# Recognition of pseudoazurin by an antibody Fv

The target was pseudoazurin from Hyphomicrobiales: MLNKGAAGAMVFEPSFTKIAPGDTITFVPTDKSHNVEAFKGLIPEGATQFKSKPNEQVQIKFDAPGAYVIKCTPHVAMGMVALVQVGDAPANLEAIKTAELPNMVRKRLDADIAKITQ

The starting Fv, with each chain numbered sequentially, was: VH: QVQLVQSGAEVKKPGASVKVSCKGSGYTFTDHDIHWVRQAPGQRLEWIGEIDPGIGLPKYNQKFKGRVTLTVDISASTAYMELSSLRSEDTAVYYCARFHNEGEQPLGLDIWGQGTLVTVSS VL: DVVMTQSPLSLPVTPGEPASISCRSSQSLLYDDLYDFLNWYLQKPGQSPQLLIYGASKRFSGVPDRFSGSGSGTDFTLKISRVEAEDVGVYYCMQDLLSPYTFGQGTKVEIK

Predicted complex (target, then binder):
Amino acid sequence: MLNKGAAGAMVFEPSFTKIAPGDTITFVPTDKSHNVEAFKGLIPEGATQFKSKPNEQVQIKFDAPGAYVIKCTPHVAMGMVALVQVGDAPANLEAIKTAELPNMVRKRLDADIAKITQ
Amino acid sequence: QVQLVQSGAEVKKPGASVKVSCKGSGYTFTDHDIHWVRQAPGQRLEWIGEIDPGIGLPKYNQKFKGRVTLTVDISASTAYMELSSLRSEDTAVYYCARFHNEGEQPLGLDIWGQGTLVTVSS
Amino acid sequence: DVVMTQSPLSLPVTPGEPASISCRSSQSLLYDDLYDFLNWYLQKPGQSPQLLIYGASKRFSGVPDRFSGSGSGTDFTLKISRVEAEDVGVYYCMQDLLSPYTFGQGTKVEIK
């Protein structure tokens, strides 16, 4: 979680990650004032909601297969989002592609969606 | 001093194309998106589209998609807007503007070019 | 597209007196209860637009403190506490939440 990265200000790096169901991701607050929150409505059915405290390093286990949109709560207006693909052919991908989102979020999320494998 | 300087006024016939340049100085050109906005006489401001100069990725107002092309030349710190198949209703002042992409919240279009009058007449 | 509606469209003022401009959006510009994607611009006669207010209420650098923005969601107001001669021009609200970005009709402020 960065104040500035290759894609601009307020970014996750990497912004896209593919894992298997049951794998864990560690979210590291490289810079201050960031957290991770599951983007409500843009995670798979049956997935557990989560929201970390600012500056907290957390490990999140991803059991439910599908696509997870992750946001930094205070910086979502800057488009600070990440995409986690859990397993193959995420069933909820179309909902994520068509969601009405702030333009900055939509742009960064669409770049990550292009990396999804079916 | 941060500024955007645009190319000069153009007079075109219907069906022609126009290409307007926008040169940025006083800041790191690739750090901020360039947006294009026009204003026809007596009309409100109208957003045309934007381009990320770091990756050259444009996004267009659907109203103009198919007629507008946004590009950048990073080595020249210059953005370009090309509008094709010109009509008389495309007569307007065309602005480029920088979208402020740094800090914790968006600031919007903080620096504007001086405007380029494009007149389309038969 | 998000429709932005300003009122009044013409605002003659006496120097030293306050002015108030309303902007209404066809849908909420408040995202996640955190940020209103609403900006105010001034276009002085013969000039390009200049940014006054971003995030509905935040004054851009160098903008005098007589300018203030308020409101949230769908209803927004720009106030000038004491109008000066240099404040004449057309004021626009703009939303930058959803593509395409859209502007209000403009409010022409002029000295009466």

Nothing was tested at the bench, so the structures and all effects on binding are a model's predictions.

## The light-chain loops and their heavy-chain partners

The first design combined heavy Asp31Trp + heavy Pro106Leu + light Leu97Val, and its predicted effect relative to the start was strongly negative. Heavy Asp31 had formed a salt bridge with target Lys4, and heavy Pro106 had rested on target Ala77 and Met78. Light Leu97 had lain against target Pro102 while its backbone hydrogen-bonded to that of target Asn103. The variant could not be placed reliably, so the lost charge, the loosened loop and the shorter side chain all remained possible causes.

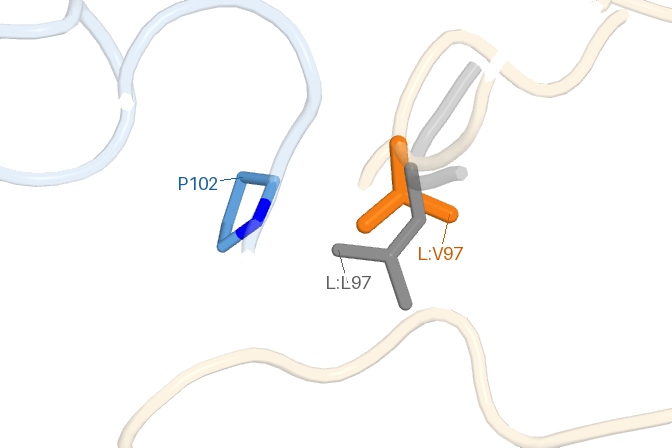
Light Leu97Val beside target Pro102, with the old side chain in gray, the new one in orange and the target in blue. Throughout, dashed lines are the polar contacts of just the one model drawn; some don't hold up in repeat predictions, and the text doesn't count them.

Heavy Gln105Gly + light Tyr31His + light Tyr35Trp had a negative predicted effect. In CDR-L1, light Tyr31 had covered target Val76 and Pro102, and light Tyr35 had met target Ala77; heavy Gln105 had only grazed target Met78. No dependable pose emerged, but a smaller, more polar histidine may have suited this nonpolar patch poorly.

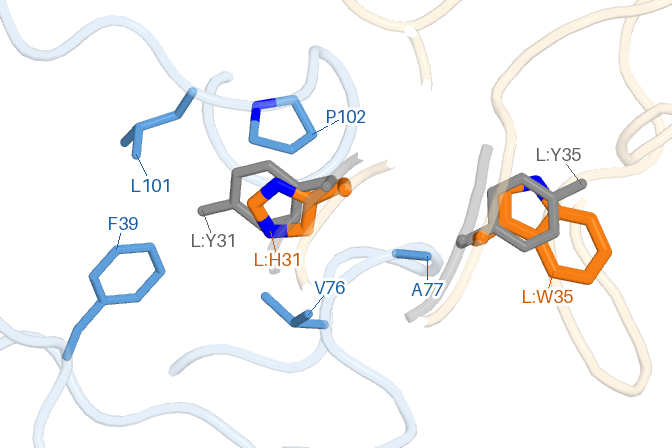
Light Tyr31His + light Tyr35Trp with target Phe39, Val76, Ala77, Leu101 and Pro102.

For heavy Asp31Tyr + light Tyr31Pro, the predicted effect was also negative. The pair removed both an acid facing target Lys4 and the aromatic ring over target Val76 and Pro102. Proline might also have distorted CDR-L1, although the modelled complex was too uncertain to show this.

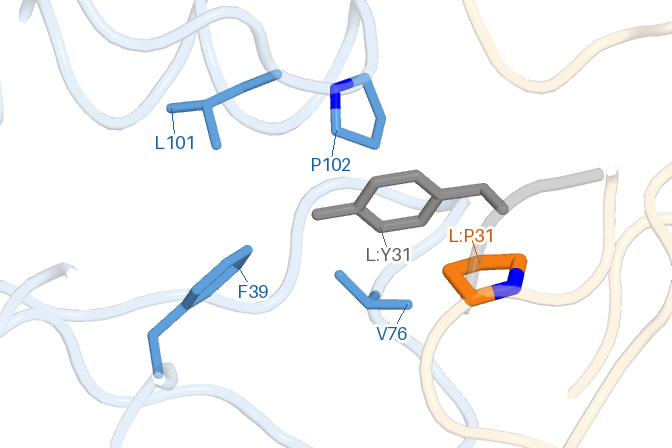
Light Tyr31Pro with target Phe39, Val76, Leu101 and Pro102.

The predicted effect of light Phe37Leu + light Ser99Asn + light Tyr101Asn was strongly negative. Light Phe37 had sat against target Ala77. Light Tyr101 had packed against and hydrogen-bonded to target Asn103, which light Ser99 only brushed. Replacing both rings with smaller groups plausibly left gaps, but the new contacts could not be determined.

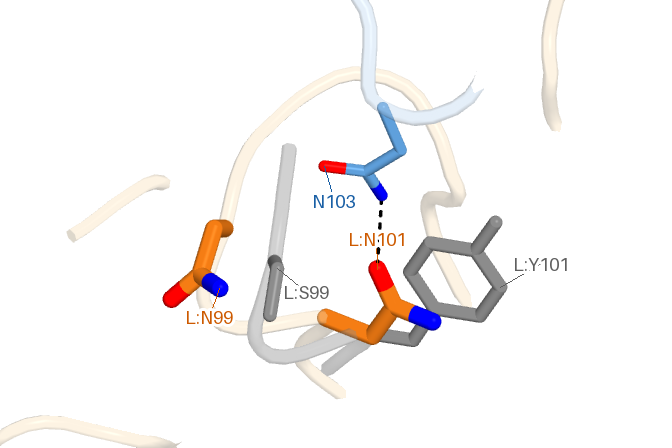
Light Tyr101Asn + light Ser99Asn around target Asn103.

Heavy Asp33Ser + light Tyr31Asp + light Leu98His likewise gave a strongly negative predicted effect. Serine could not retain the salt bridge from heavy Asp33 to target Lys107, and histidine replaced the light-chain leucine resting on target Glu100. With no trustworthy pose, one could only infer a further cost from bringing charged light Asp31 toward nonpolar target Val76 and Pro102.

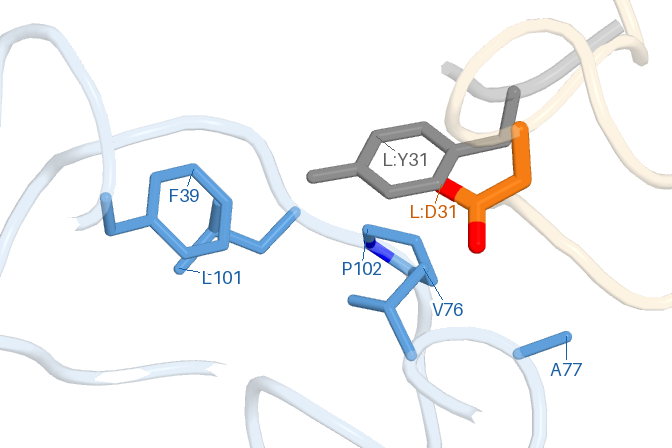
Light Tyr31Asp, laid onto the earlier design's pose, with target Phe39, Val76, Ala77, Leu101 and Pro102.

With light Leu98Asp + light Tyr101Trp, the predicted effect was again strongly negative. An acid at light 98 may have repelled target Glu100, where leucine had packed, and tryptophan may have been too bulky for tyrosine's place beside target Asn103. The model found no convincing arrangement, and the starting Fv remained the current lead.

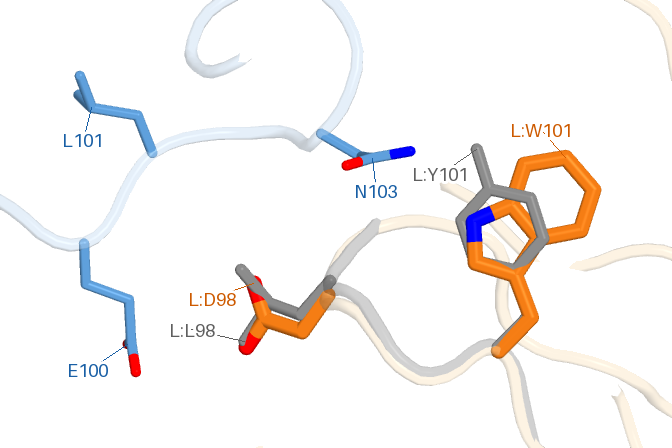
Light Tyr101Trp + light Leu98Asp, superimposed on the earlier design's pose, with target Glu100, Leu101 and Asn103.

Heavy Gly103Glu + light Tyr31Phe had a positive predicted effect. Light Phe31 kept tyrosine's contacts with target Val76 and Pro102 and added target Phe39, Leu101 and Val105. Without a hydroxyl to satisfy, the ring probably settled more easily among these nonpolar residues. Heavy Glu103, like the glycine, only skimmed target Ala9, Met10 and Met78, although neither change was tested alone.

Elsewhere, heavy Asp52 replaced heavy Glu50 in a salt bridge with target Lys107, heavy Asn101 met target Met104, and light Asp32 met target Val76. Hydrogen bonds from heavy Lys59 and the light Leu97 backbone to target Asn103 were lost. This design became the current lead, and both changes were carried forward.

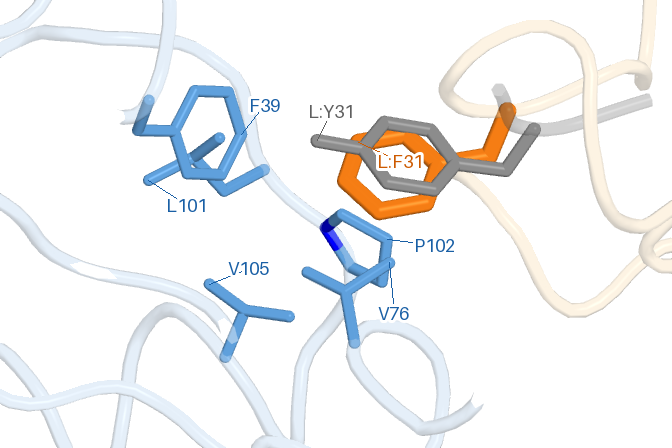
Light Tyr31Phe among target Phe39, Val76, Leu101, Pro102 and Val105.

## The target's lysines and the surface around its His75

Against the current lead, heavy Asp52Ser + heavy Glu103Tyr + light Asp32Ile had a negative predicted effect. Heavy Tyr103 gained packing against target Asn3, Lys4 and Met10. However, heavy Ser52 and light Ile32 made only glancing contact with target Lys107 and Lys71, respectively, where the aspartates had formed salt bridges. The lost charge pairs may have outweighed the added packing, even though heavy Glu50 regained its bridge.

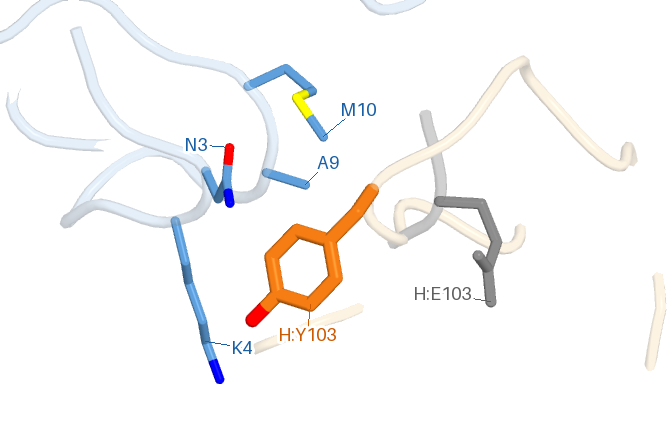
Heavy Glu103Tyr with target Asn3, Lys4, Ala9 and Met10.

The predicted effect of heavy Gly54Leu + heavy Asn101Leu + light Leu97Phe was roughly neutral. Light Phe97 stayed on target Pro102 and restored the backbone hydrogen bond to target Asn103. Heavy Leu101 packed against target Met78 instead of Met104, while heavy Leu54 scarcely reached target Ala6. Losses elsewhere, including the salt bridge from heavy Glu102 to target Lys4, may have cancelled any gain, and the design was not adopted.

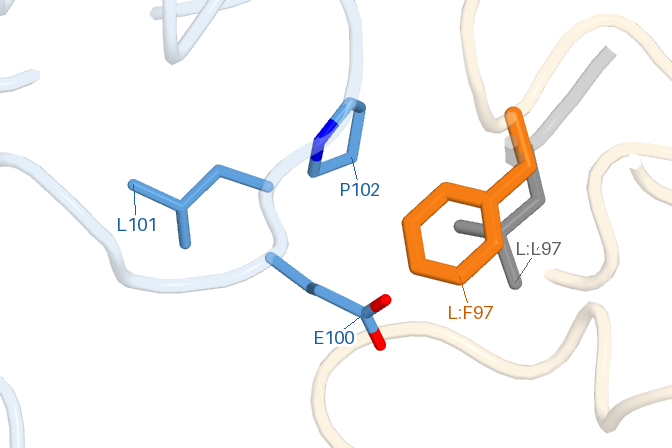
Light Leu97Phe beside target Glu100, Leu101 and Pro102.

Heavy Glu104Thr + light Asp32Leu produced a negative predicted effect. The shorter heavy Thr104 still met target His75 but no longer lay against target Met10. Light Leu32 preserved packing on target Val76 without the salt bridge to target Lys71, suggesting that nonpolar contact did not fully replace the acid.

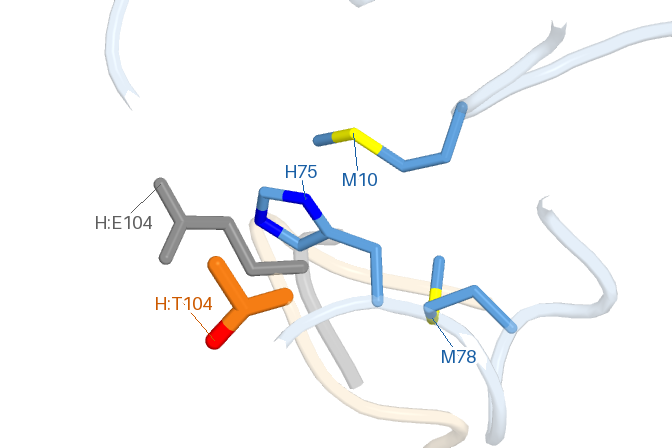
Heavy Glu104Thr with target Met10, His75 and Met78.

For heavy Asp52Lys + heavy Glu104His, the predicted effect was strongly negative. The first change reversed a charge paired with target Lys107, and the second put a ring where glutamate had fitted against target Met10 and His75. Repulsion between the lysines was a reasonable explanation, though no reliable structure supported it.

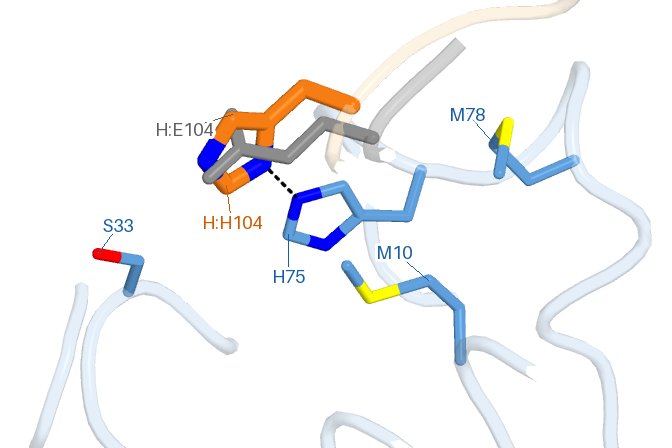
Heavy Glu104His with target Met10, Ser33, His75 and Met78.

The design with heavy Asp52Glu + heavy Lys59Tyr + light Leu34Tyr had a negative predicted effect. Heavy Glu52 retained the salt bridge to target Lys107 but not aspartate's packing, while heavy Tyr59 now leaned on that lysine. Light Tyr34 kept leucine's contact with target Pro74, added target Val76, and hydrogen-bonded to the backbone of target Pro74 and Ala77. Light Phe31 lost target Leu101 and heavy Asn101 lost target Met104, but the contacts did not clearly explain the outcome.

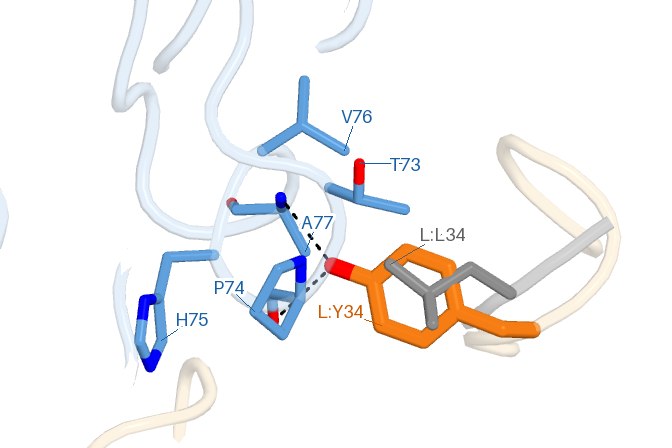
Light Leu34Tyr along the target segment from Thr73 to Ala77.

Heavy Asp52Pro + heavy Glu103Arg + heavy Pro106Ala gave a strongly negative predicted effect. These changes removed an acid paired with target Lys107, reversed a charge near target Met10, and shrank the residue that had originally covered target Ala77 and Met78. Adding one proline and removing another may also have reshaped both loops; the pose remained unresolved.

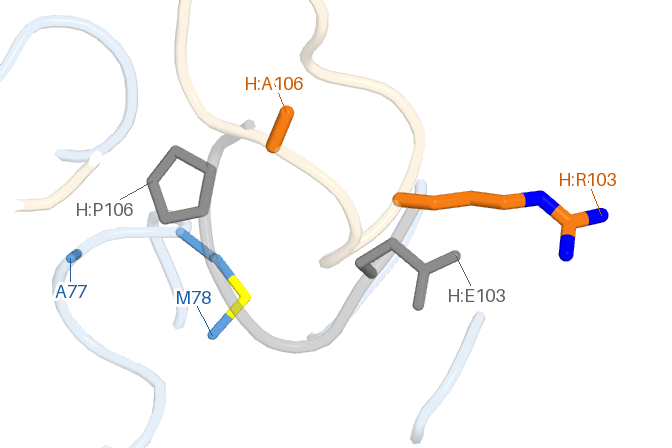
Heavy Glu103Arg + heavy Pro106Ala with target Ala77 and Met78.

With heavy Asp52Glu + heavy Lys59Ala, the predicted effect was negative. Glutamate again kept the salt bridge to target Lys107 without the packing, and alanine gave up lysine's faint contact with target Asn103. Light Phe31 also slipped off target Val105. Since both designs carrying heavy Glu52 fell behind, length may have mattered there as well as charge.

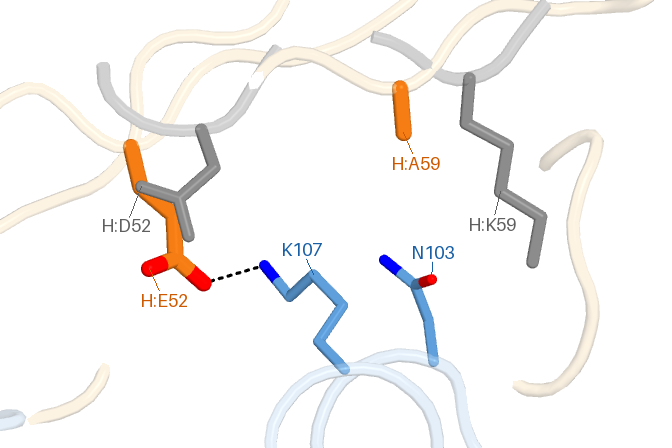
Heavy Asp52Glu + heavy Lys59Ala near target Asn103 and Lys107.

Heavy Asp31Glu + light Leu34Phe was about neutral in predicted effect. In the current lead, heavy Asp31 only brushed target Lys4, and glutamate made no lasting contact. Light Phe34 rested on target Pro74 just as leucine had. The larger ring apparently added little, and neither change was kept.

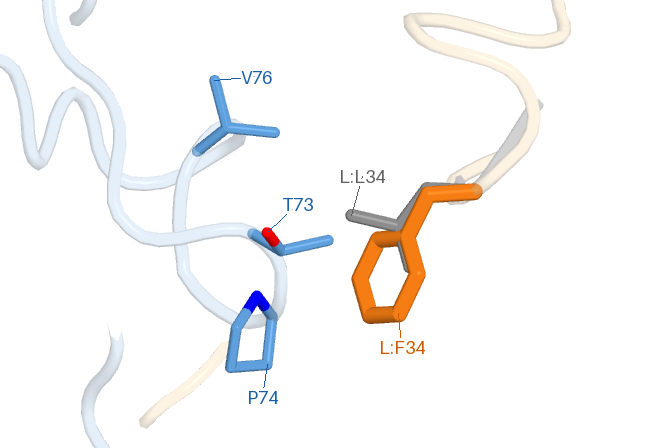
Light Leu34Phe with target Thr73, Pro74 and Val76.

The predicted effect of heavy Glu104Lys + light Asp32Leu + light Asp33Gly was negative. Heavy Lys104 merely skimmed target Met10 and His75, where glutamate had packed. Light Leu32 lay against target Phe39 and Val76 but could not pair with target Lys71, and light 33 had no steady contact before or after. Both the looser fit and the missing salt bridge could have contributed.

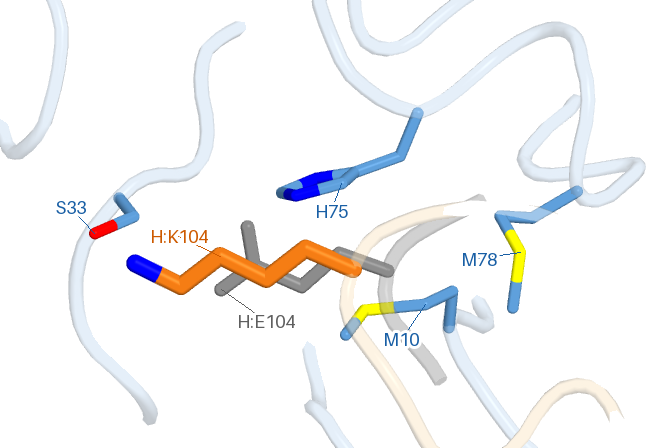
Heavy Glu104Lys with target Met10, Ser33, His75 and Met78.

## CDR-L3 and target Asn103

Light Leu97Phe + light Ser99Ala + light Tyr101Phe had a strongly positive predicted effect. Light Phe97 extended leucine's contact with target Pro102 to target Leu101 and recovered the backbone hydrogen bond to target Asn103. Light Phe101 packed against that asparagine, which tyrosine had only grazed in the current lead, and light Ala99 came just within reach of it.

Heavy Lys59 also regained its hydrogen bond to target Asn103, and heavy Asn101 bonded to the backbone of target Met78, although heavy Glu104 lost its packing. Removing the two hydroxyls may have let CDR-L3 sit more snugly. Light Leu97Phe had already appeared in a neutral design, and no single change could be credited. All three were kept.

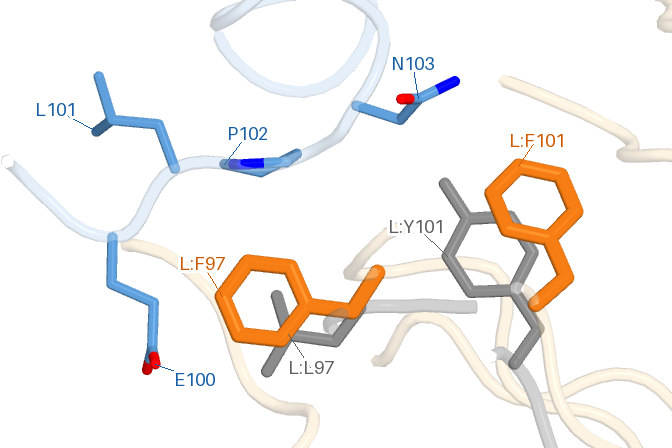
Light Leu97Phe + light Tyr101Phe with target Glu100, Leu101, Pro102 and Asn103.

## The interface as a whole

The best design overall carried heavy Gly103Glu + light Tyr31Phe + light Leu97Phe + light Ser99Ala + light Tyr101Phe. Its predicted effect relative to the start was strongly positive, and its interface was modelled with confidence.

Its sequence was: VH: QVQLVQSGAEVKKPGASVKVSCKGSGYTFTDHDIHWVRQAPGQRLEWIGEIDPGIGLPKYNQKFKGRVTLTVDISASTAYMELSSLRSEDTAVYYCARFHNEEEQPLGLDIWGQGTLVTVSS VL: DVVMTQSPLSLPVTPGEPASISCRSSQSLLFDDLYDFLNWYLQKPGQSPQLLIYGASKRFSGVPDRFSGSGSGTDFTLKISRVEAEDVGVYYCMQDFLAPFTFGQGTKVEIK

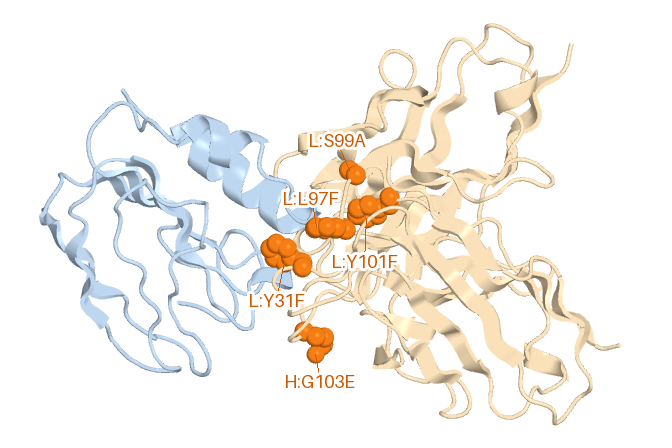
The whole final complex, with the target in pale blue, the binder in pale orange and the side chains that differ from the start as orange spheres.

Because changes always came in groups, the preferences of individual positions are inferences. The predictions favored a nonpolar, aromatic center: light Phe31 against target Phe39, Val76, Ala77, Leu101 and Pro102, light Phe97 on target Leu101 and Pro102, and light Phe101 on target Asn103, with a small alanine at light 99. Light Tyr35, light Phe37 and heavy Pro106 covered target Ala77, while heavy Glu50, heavy Lys59 and the light Phe97 backbone hydrogen-bonded to target Asn103.

Around that center, the predictions favored acids facing the target's lysines: heavy Asp33 and Asp52 at target Lys107, light Asp32 at target Lys71, and heavy Asp31 and Glu102 at target Lys4. They also favored keeping heavy Glu104, which ended up hydrogen-bonded to target His75.

They disfavored designs that replaced heavy Asp52, even with glutamate, exchanged heavy Pro106, or made light 32 nonpolar. The same held for histidine, proline or aspartate at light 31, and for asparagine or tryptophan at light 101. Overall, the model preferred plain phenyl rings at light 31, 97 and 101, with the surrounding salt bridges preserved.